# A nanobody against an ArnR1-like winged helix-turn-helix protein

The target was an ArnR1-like winged helix-turn-helix domain-containing protein from Nitrososphaera, or possibly one domain of it.

Target sequence: MREMIKNRSRQQIISSILEEAEGKGGAKKTAIMYGAYLSVSQLNGYLDLLKENGMLEYTTETRCYHTTEKGANFRKVYDEVAQVLRPKEGRFR

The binder was a nanobody of 114 residues.

Starting sequence: QVQLVESGGGLVQAGGSLRLSCAASGSSSSILAIGWYRQAPGKQRELVAAILGILFPLYADSVKGRFTLSRDNAKNTVYLQMNSLKPEDTAVYYCNVLNGTGYWGQGTQVTVSS

Predicted complex (target, then binder):
Amino acid sequence: MREMIKNRSRQQIISSILEEAEGKGGAKKTAIMYGAYLSVSQLNGYLDLLKENGMLEYTTETRCYHTTEKGANFRKVYDEVAQVLRPKEGRFR
Amino acid sequence: QVQLVESGGGLVQAGGSLRLSCAASGSSSSILAIGWYRQAPGKQRELVAAILGILFPLYADSVKGRFTLSRDNAKNTVYLQMNSLKPEDTAVYYCNVLNGTGYWGQGTQVTVSS
Repeated sequence: MREMIKNRSRQQIISSILEEAEGKGGAKKTAIMYGAYLSVSQLNGYLDLLKENGMLEYTTETRCYHTTEKGANFRKVYDEVAQVLRPKEGRFR
Repeated sequence: QVQLVESGGGLVQAGGSLRLSCAASGSSSSILAIGWYRQAPGKQRELVAAILGILFPLYADSVKGRFTLSRDNAKNTVYLQMNSLKPEDTAVYYCNVLNGTGYWGQGTQVTVSS
């Protein structure tokens, strides 16, 4: 549903990107864009952020993104913490 | 092996503010996930706020709207800004890596008088 996609939280979007790139052989940019339902502009911002923080790696030869062990661990830690803590305003952005 | 050092506690009147610091030594990129805990006398240590690198910080309901986490990457330090303090916020505050497997420091005492 397009309306639900528009209202996804920042955390949900980041989780989708990391999940797409966790697969064997990683994922090309277009596969991540398609799988995470993002525009190119939105995706570029997230890819830069995740690479800067060591959660994704990019392989120039294959043009693939790979979720790092750090990225996968962040997903796990977030899921555990989110069970007991809440965002400041009760909505994700 | 990472050691986290808390500082910034003190005595303050109700309604006041304090800023706590959590500084990492021996640093590693794995320190992106930091939680603040507190323990009042005779009570269990409780997680009150957490910052997971690039994600928005999360808070316990009891402190939401009054406490704010921030990070200074240049100093490898996480700050907990505590506003509108209440006597029930009186506790020793600790920071630690999330998952509960890290080393606990001495903590920093926060005392809020009425």

Residues are numbered sequentially along each chain, not by an antibody scheme. All structures and binding outcomes described here were inferred by computation, not observed in experiments.

The site was mostly helical and hydrophobic. Target I14, L49 and L50 formed a patch that received I54 from the binder's CDR2 loop. A target helix bearing F74, V77, Y78, V81 and L85 met binder L47, L52, L58 and L98, and just beyond it target R86 shared a backbone hydrogen bond with binder Y59. Each step mutated the current lead, which at first was the starting design.

## Step 1: L55G

According to the structural model, L55G left binding about the same. Binder L55 had rested against target Q11, I14 and Y78, whereas glycine made no steady contact. The leucine's packing apparently brought little net benefit. The mutation was not kept.

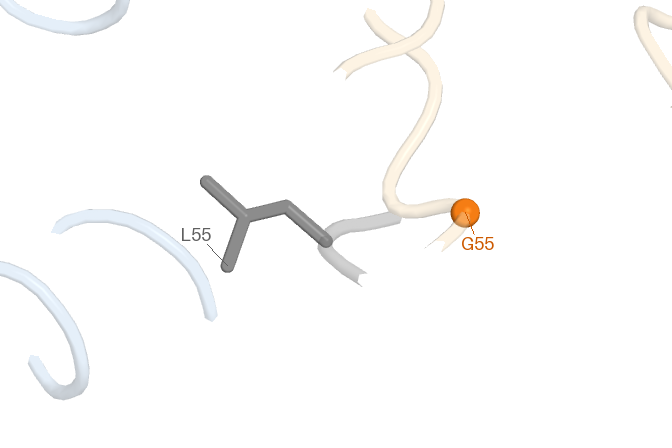
L55G, with the old binder laid onto the new pose and no target residue near enough to draw; close-ups show old side chains gray, new ones orange and target residues blue. These views use one predicted model apiece and draw its polar contacts as dashes; the discussion ignores those that don't recur across predictions.

## Step 2: I54G

With I54G engineered in, the nanobody was predicted to be a looser partner. The isoleucine had covered target I14, L49 and L50, and without it the binder could not be placed reliably. This nonpolar patch probably needed a side chain to bury it.

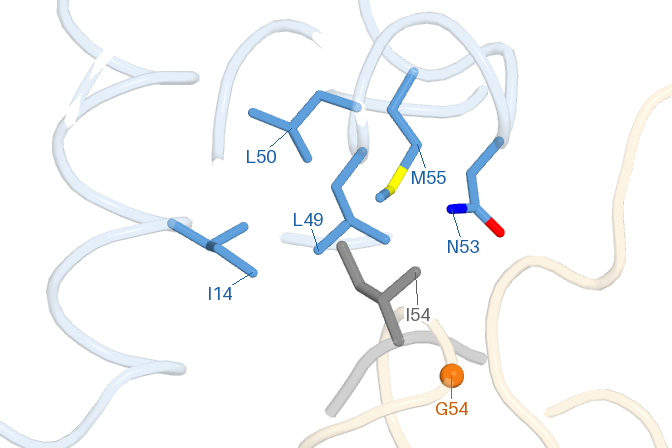
I54G beside target I14, L49, L50, N53 and M55.

## Step 3: G53K+L98D

When the binder took on G53K+L98D, the computed result was a loss of binding. Binder G53 had grazed target F74, and L98 had lain against target V77 and V81; the new pose was uncertain. Both mutations put charge beside nonpolar groups, where shedding water is costly, so either could have been responsible.

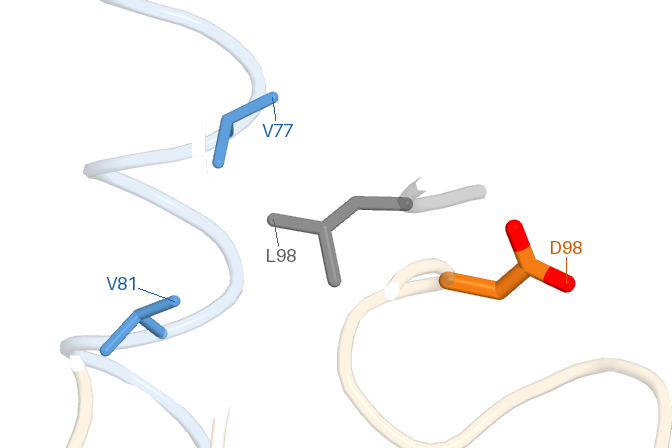
L98D beside target V77 and V81.

## Step 4: L52M+L58V

With L52M+L58V introduced, predicted affinity fell. Binder L52 had met target F74, V77 and Y78, while L58 had reached target Y78, L85, R86 and P87. No dependable pose emerged. Since both replacements were hydrophobic, shape may have mattered: methionine is more flexible than leucine, and valine shorter.

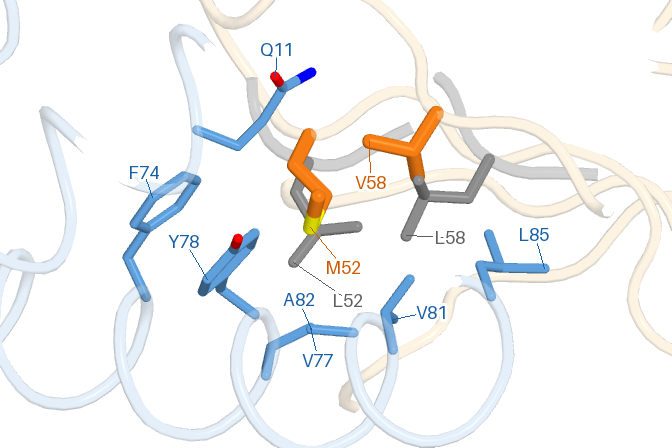
L52M and L58V among target Q11, F74, V77, Y78, V81 and L85.

## Step 5: I54F

Next came I54F, which tended to leave modelled binding alone. The ring kept target I14 and L49 and exchanged L50 for N53 and M55, while binder L55 lost touch with target Y78. The patch seemed to accept a larger hydrophobic group without rewarding it, and the current lead kept isoleucine.

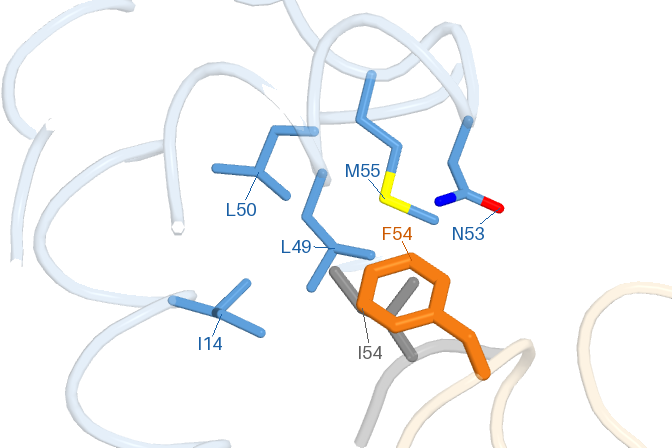
I54F beside target I14, L49, L50, N53 and M55.

## Step 6: L98W

When L98W was introduced into the current lead, predicted binding was weakened. Leucine had fitted against target V77 and V81, but the tryptophan variant had no well-defined placement. The two valines plausibly offered too little room for a broad, rigid indole.

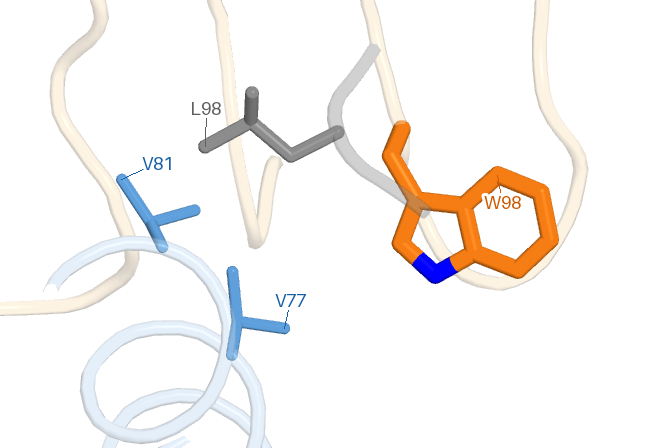
L98W laid onto the earlier pose, beside target V77 and V81.

## Step 7: S29T+I54L+L58N+Y59F

The model indicated that S29T+I54L+L58N+Y59F decreased binding. The new contacts could not be established. Binder S29 had had no steady partner, I54L preserved hydrophobicity, and Y59 had bonded to target R86 through its backbone. Suspicion therefore fell, without proof, on polar asparagine replacing the leucine against target Y78 and L85.

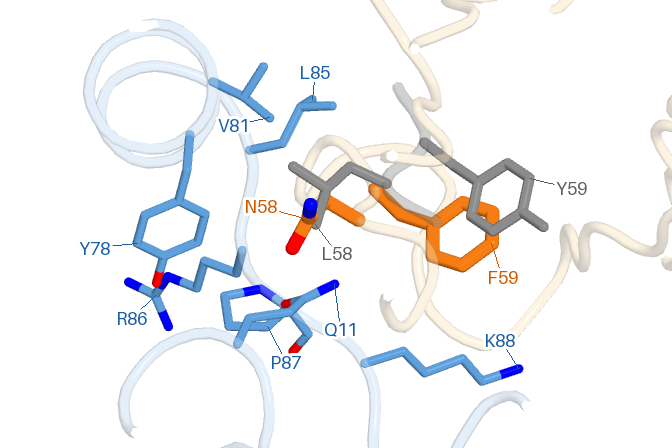
L58N and Y59F near target Y78, L85, R86, P87 and K88.

## Step 8: F56S+L98H

Once given F56S+L98H, the binder was expected to hold the target more loosely. Binder F56 had only brushed target R10 and Q11, whereas L98 had covered target V77 and V81. A polar histidine may have suited those valines poorly, although the uncertain pose and paired mutations left the cause open.

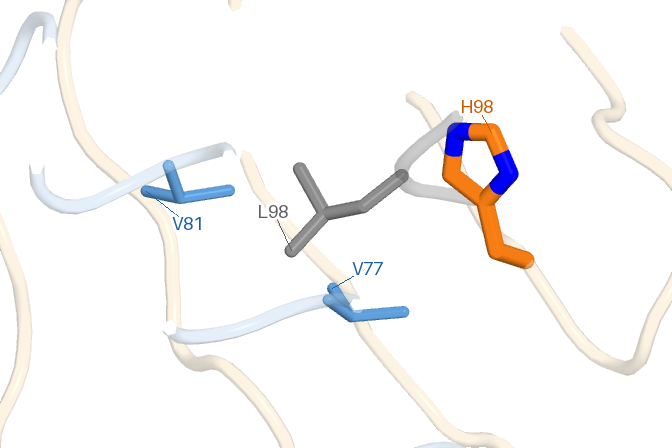
L98H laid onto the earlier pose, beside target V77 and V81.

## Step 9: L32P+I54W+L55I+Y59H

Taking on L32P+I54W+L55I+Y59H brought a predicted loss of binding. Binder I54 and L55 had both touched target I14, but the variant found no convincing fit. Tryptophan may have crowded that patch, or proline may have distorted the binder's CDR1 loop.

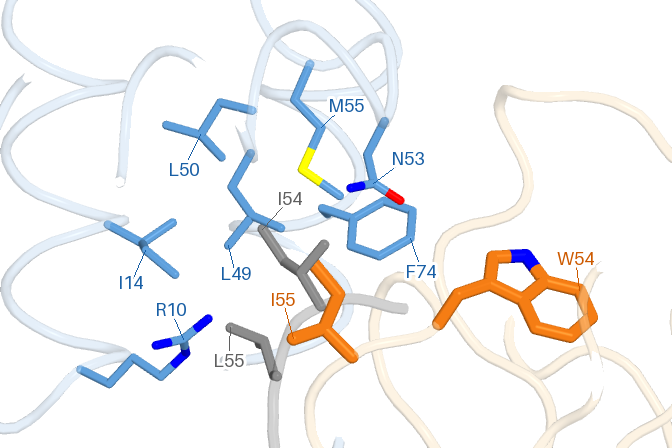
I54W and L55I laid onto the earlier pose, near target R10, I14, L49, L50 and F74.

## Step 10: S29V+Y59K

With S29V+Y59K in place, computed affinity dropped. Binder S29 had made no steady contact, while Y59 had bonded to target R86 and leaned on target K88. Lysine there might have been repelled by both positive residues, though the pose was too doubtful to confirm it.

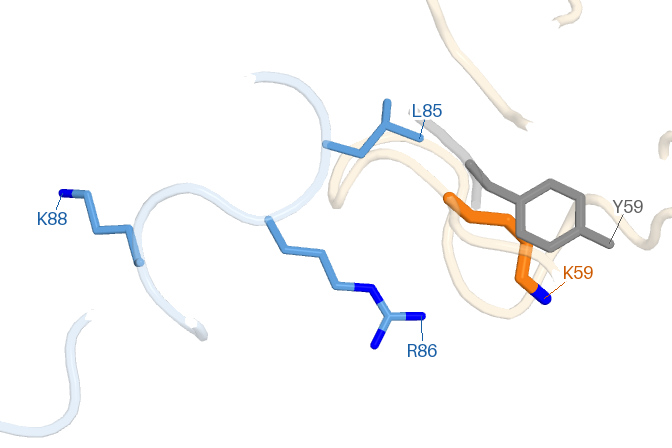
Y59K beside target L85, R86 and K88.

## Step 11: L32I+F56T+L58F+L98W

The combination L32I+F56T+L58F+L98W tended to worsen modelled binding. Aromatic rings replaced the leucines that had met target Y78 and L85 and target V77 and V81, and no reliable complex resulted. L98W had been unfavorable alone and may have sufficed to explain the loss.

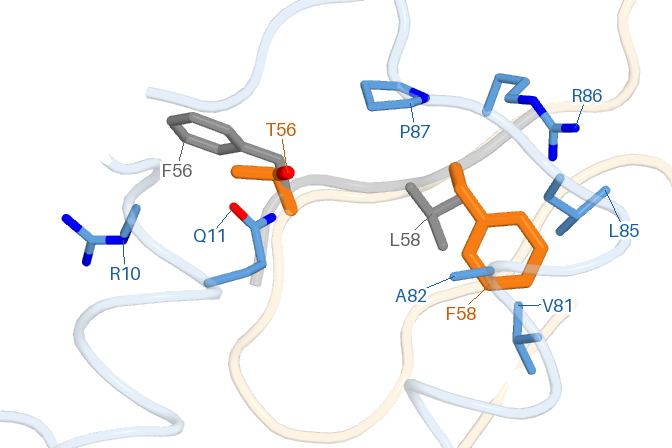
F56T and L58F laid onto the earlier pose, near target R10, Q11, V81, L85 and R86.

## Step 12: S29D+L32K+F56Y+L98V

When S29D+L32K+F56Y+L98V entered the current lead, computed binding weakened. Of the original residues, only binder L98 had made substantial contact, with target V77 and V81. Valine may have fallen short of them, but with the pose unresolved, the new charges and the tyrosine could not be excluded as causes.

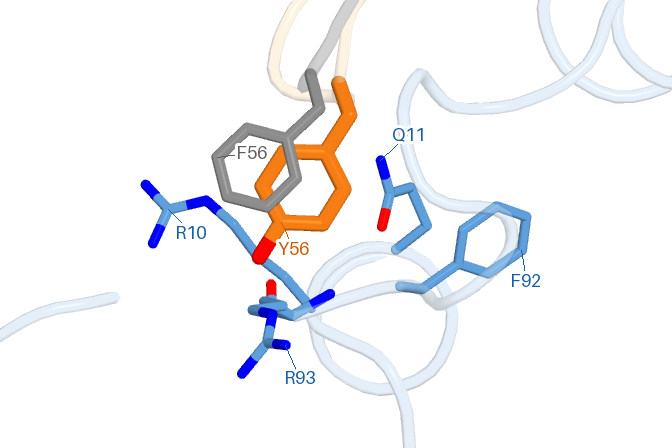
F56Y laid onto the earlier pose, near target R10, Q11, F92 and R93.

## Step 13: S29Y+A33F+L58Y+L98F

According to the model, S29Y+A33F+L58Y+L98F reduced binding. Binder A33 had skimmed target F74 and V77, on the helix also contacted by binder L58 and L98. Larger rings at these positions may have overfilled the interface, for which no trustworthy arrangement was found.

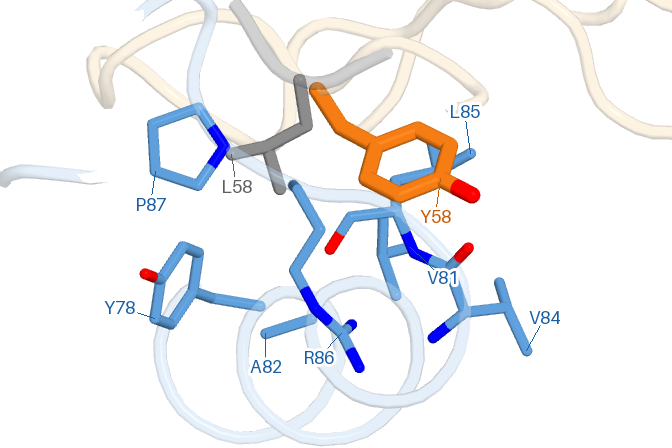
L58Y laid onto the earlier pose, near target Y78, V81, L85, R86 and P87.

## Step 14: G53L+I54L+L58M+N99G

Engineering in G53L+I54L+L58M+N99G gave the target a predicted tighter partner. Binder L53 reached target M55, where glycine had merely grazed target F74. Binder L54 kept target I14 and L49, traded L50 for N53 and M55, and formed a backbone hydrogen bond to target R10. Binder M58 lay along target Y78, V81 and L85, while G99 largely withdrew from target V77.

Elsewhere, binder L47 gained target V84 and binder L52 gained target V81, although the bond between binder Y59 and target R86 disappeared. Broader hydrophobic coverage probably outweighed the lost contacts, but no single mutation could be credited. This variant became the current lead.

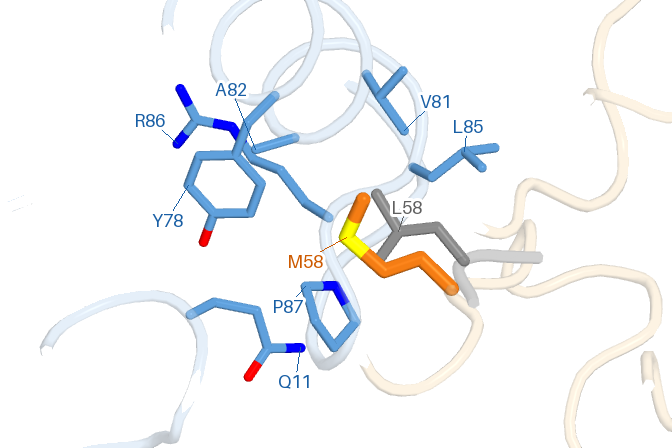
L58M among target Q11, Y78, V81, A82 and L85.

## Step 15: S29V+L55G

When the binder acquired S29V+L55G, the result was a large predicted improvement in binding. Neither new residue touched the target steadily, and binder L55 gave up target R10, Q11 and F74. The gains lay elsewhere: binder L47, L53 and F56 picked up target V81, F74 and R10, respectively, while binder L32 left target K70, N73 and F74.

Glycine may have freed CDR2 to settle differently. Yet L55G had been neutral in the starting design and S29V was never tested alone, so the credit belonged to the pair in this background. Both were carried forward.

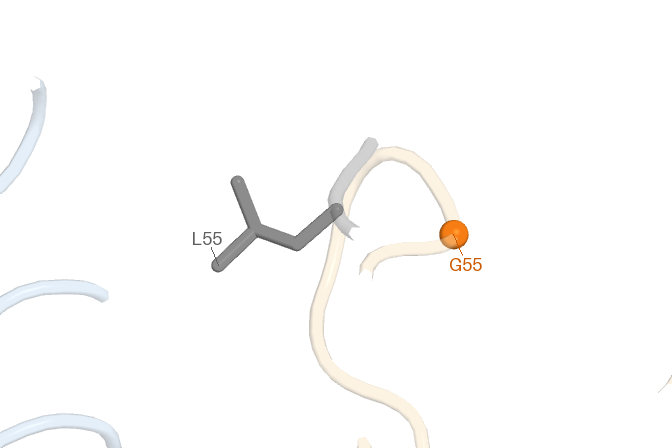
L55G, with the old binder laid onto the new pose and no target residue close enough to draw.

## Step 16: F56D

With F56D introduced, predicted affinity held roughly steady. The ring had packed against target R10, Q11, I14 and F74; aspartate instead made a backbone hydrogen bond to Q11, as binder P57 lost its own. Binder L53 gained target M55, and binder L54 gained target I14 and F74, perhaps compensating for the ring. The current lead retained F56.

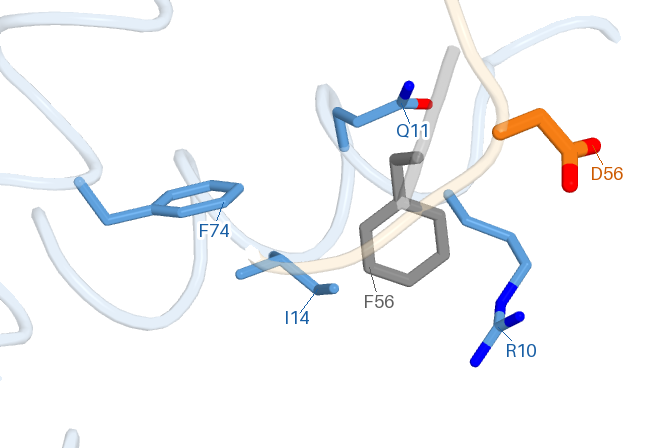
F56D beside target R10, Q11, I14 and F74.

## Step 17: L52G+F56Y+L98F+G99S

Then came L52G+F56Y+L98F+G99S, which greatly worsened modelled binding. Binder L52 had sat against target Q11, F74 and Y78, and binder L98 against target V77 and V81. The variant had no credible pose. Removing one leucine probably left a cavity and enlarging the other may have caused crowding, though the mutations' effects could not be separated.

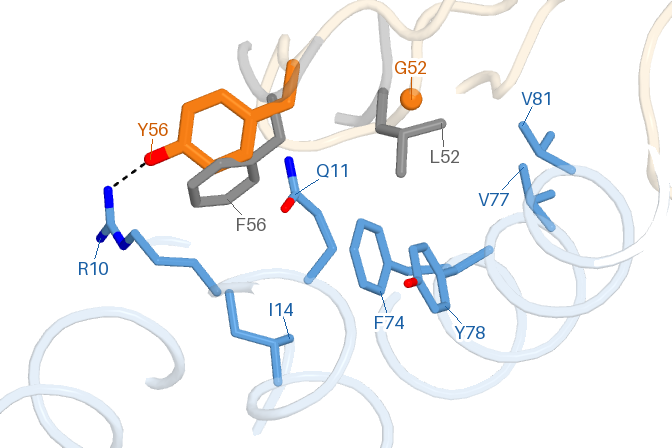
L52G and F56Y among target R10, Q11, I14, F74 and Y78.

## Step 18: F56H

When F56H was placed in the current lead, predicted binding was weakened. Like aspartate, histidine exchanged the phenylalanine's packing for a backbone hydrogen bond to target Q11. Here, however, binder L53 lost target F74 and binder L54 did not take it up. Poorer coverage of F74 might explain the difference, despite gains that included a backbone bond from binder P57 to target K88.

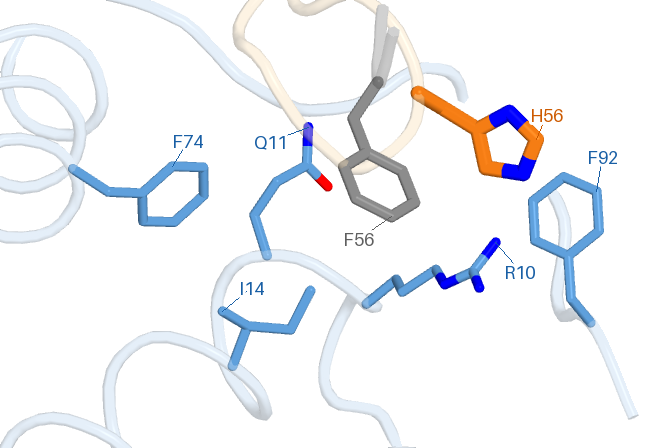
F56H beside target R10, Q11, I14, F74 and F92.

## Step 19: I31D

In the structural model, I31D increased binding. Neither residue at this CDR1 position made steady contact with the target, and binder L47 lost its contact with target V81, so the contacts did not explain the gain. The mutation was kept.

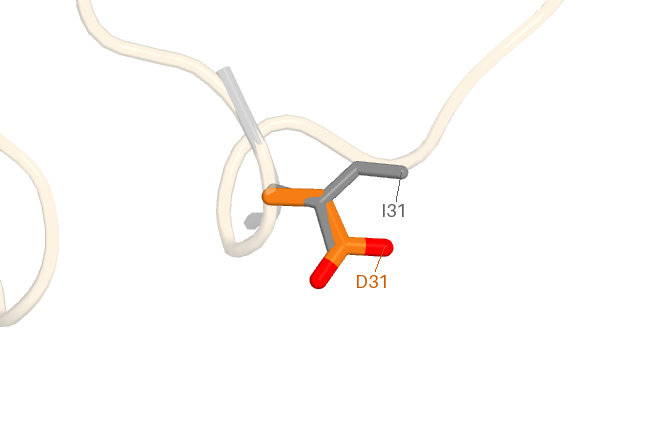
I31D, with no target residue close enough to draw.

## The resulting design

The best design carried S29V+I31D+G53L+I54L+L55G+L58M+N99G. It was predicted to bind far better than the starting nanobody, and its interface was modelled with confidence.

Final sequence: QVQLVESGGGLVQAGGSLRLSCAASGSSVSDLAIGWYRQAPGKQRELVAAILLLGFPMYADSVKGRFTLSRDNAKNTVYLQMNSLKPEDTAVYYCNVLGGTGYWGQGTQVTVSS

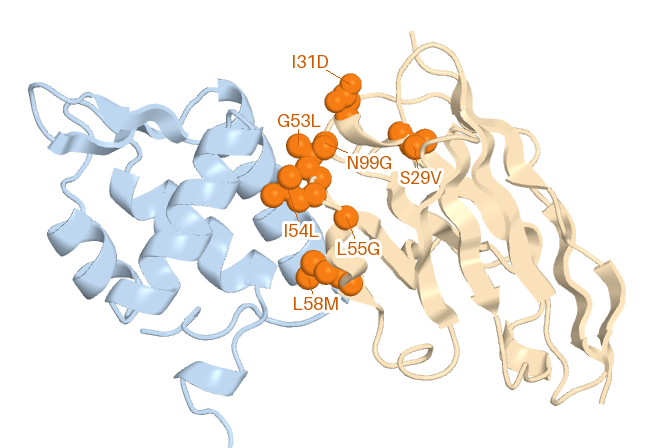
The whole final complex, with the target pale blue, the binder pale orange and side chains that differ from the start as orange spheres.

## What the target favored

The predictions favored a hydrophobic face built mainly from CDR2. Binder L52 met target Q11, F74 and Y78; L53 met target K70 and F74; and M58 met target Q11, Y78, V81 and A82. Binder position 54, against target L49, N53 and M55, called for a substantial nonpolar side chain: isoleucine and phenylalanine were comparable, leucine served in the best design, and glycine was unfavorable. Binder F56 covered target R10, Q11, I14 and F74, and could give way to aspartate, but histidine carried a cost.

Outside CDR2, the models favored leucine at binder position 98, against target V77 and V81. Every variant that replaced it fared worse, although only tryptophan was tested alone. Framework L47 covered target V84 and L85. At the polar edge, target R86 made a backbone hydrogen bond with binder Y59 and a salt bridge with binder D61, with the like charge of binder K64 nearby.

The predictions argued against stripping away packing side chains and, more tentatively because the mutations mostly came in groups, against polar or bulky residues along the target's hydrophobic helix or more positive charge near target R86 and K88. They also favored binder V29 and G55 together, and D31, none of which steadily touched the target.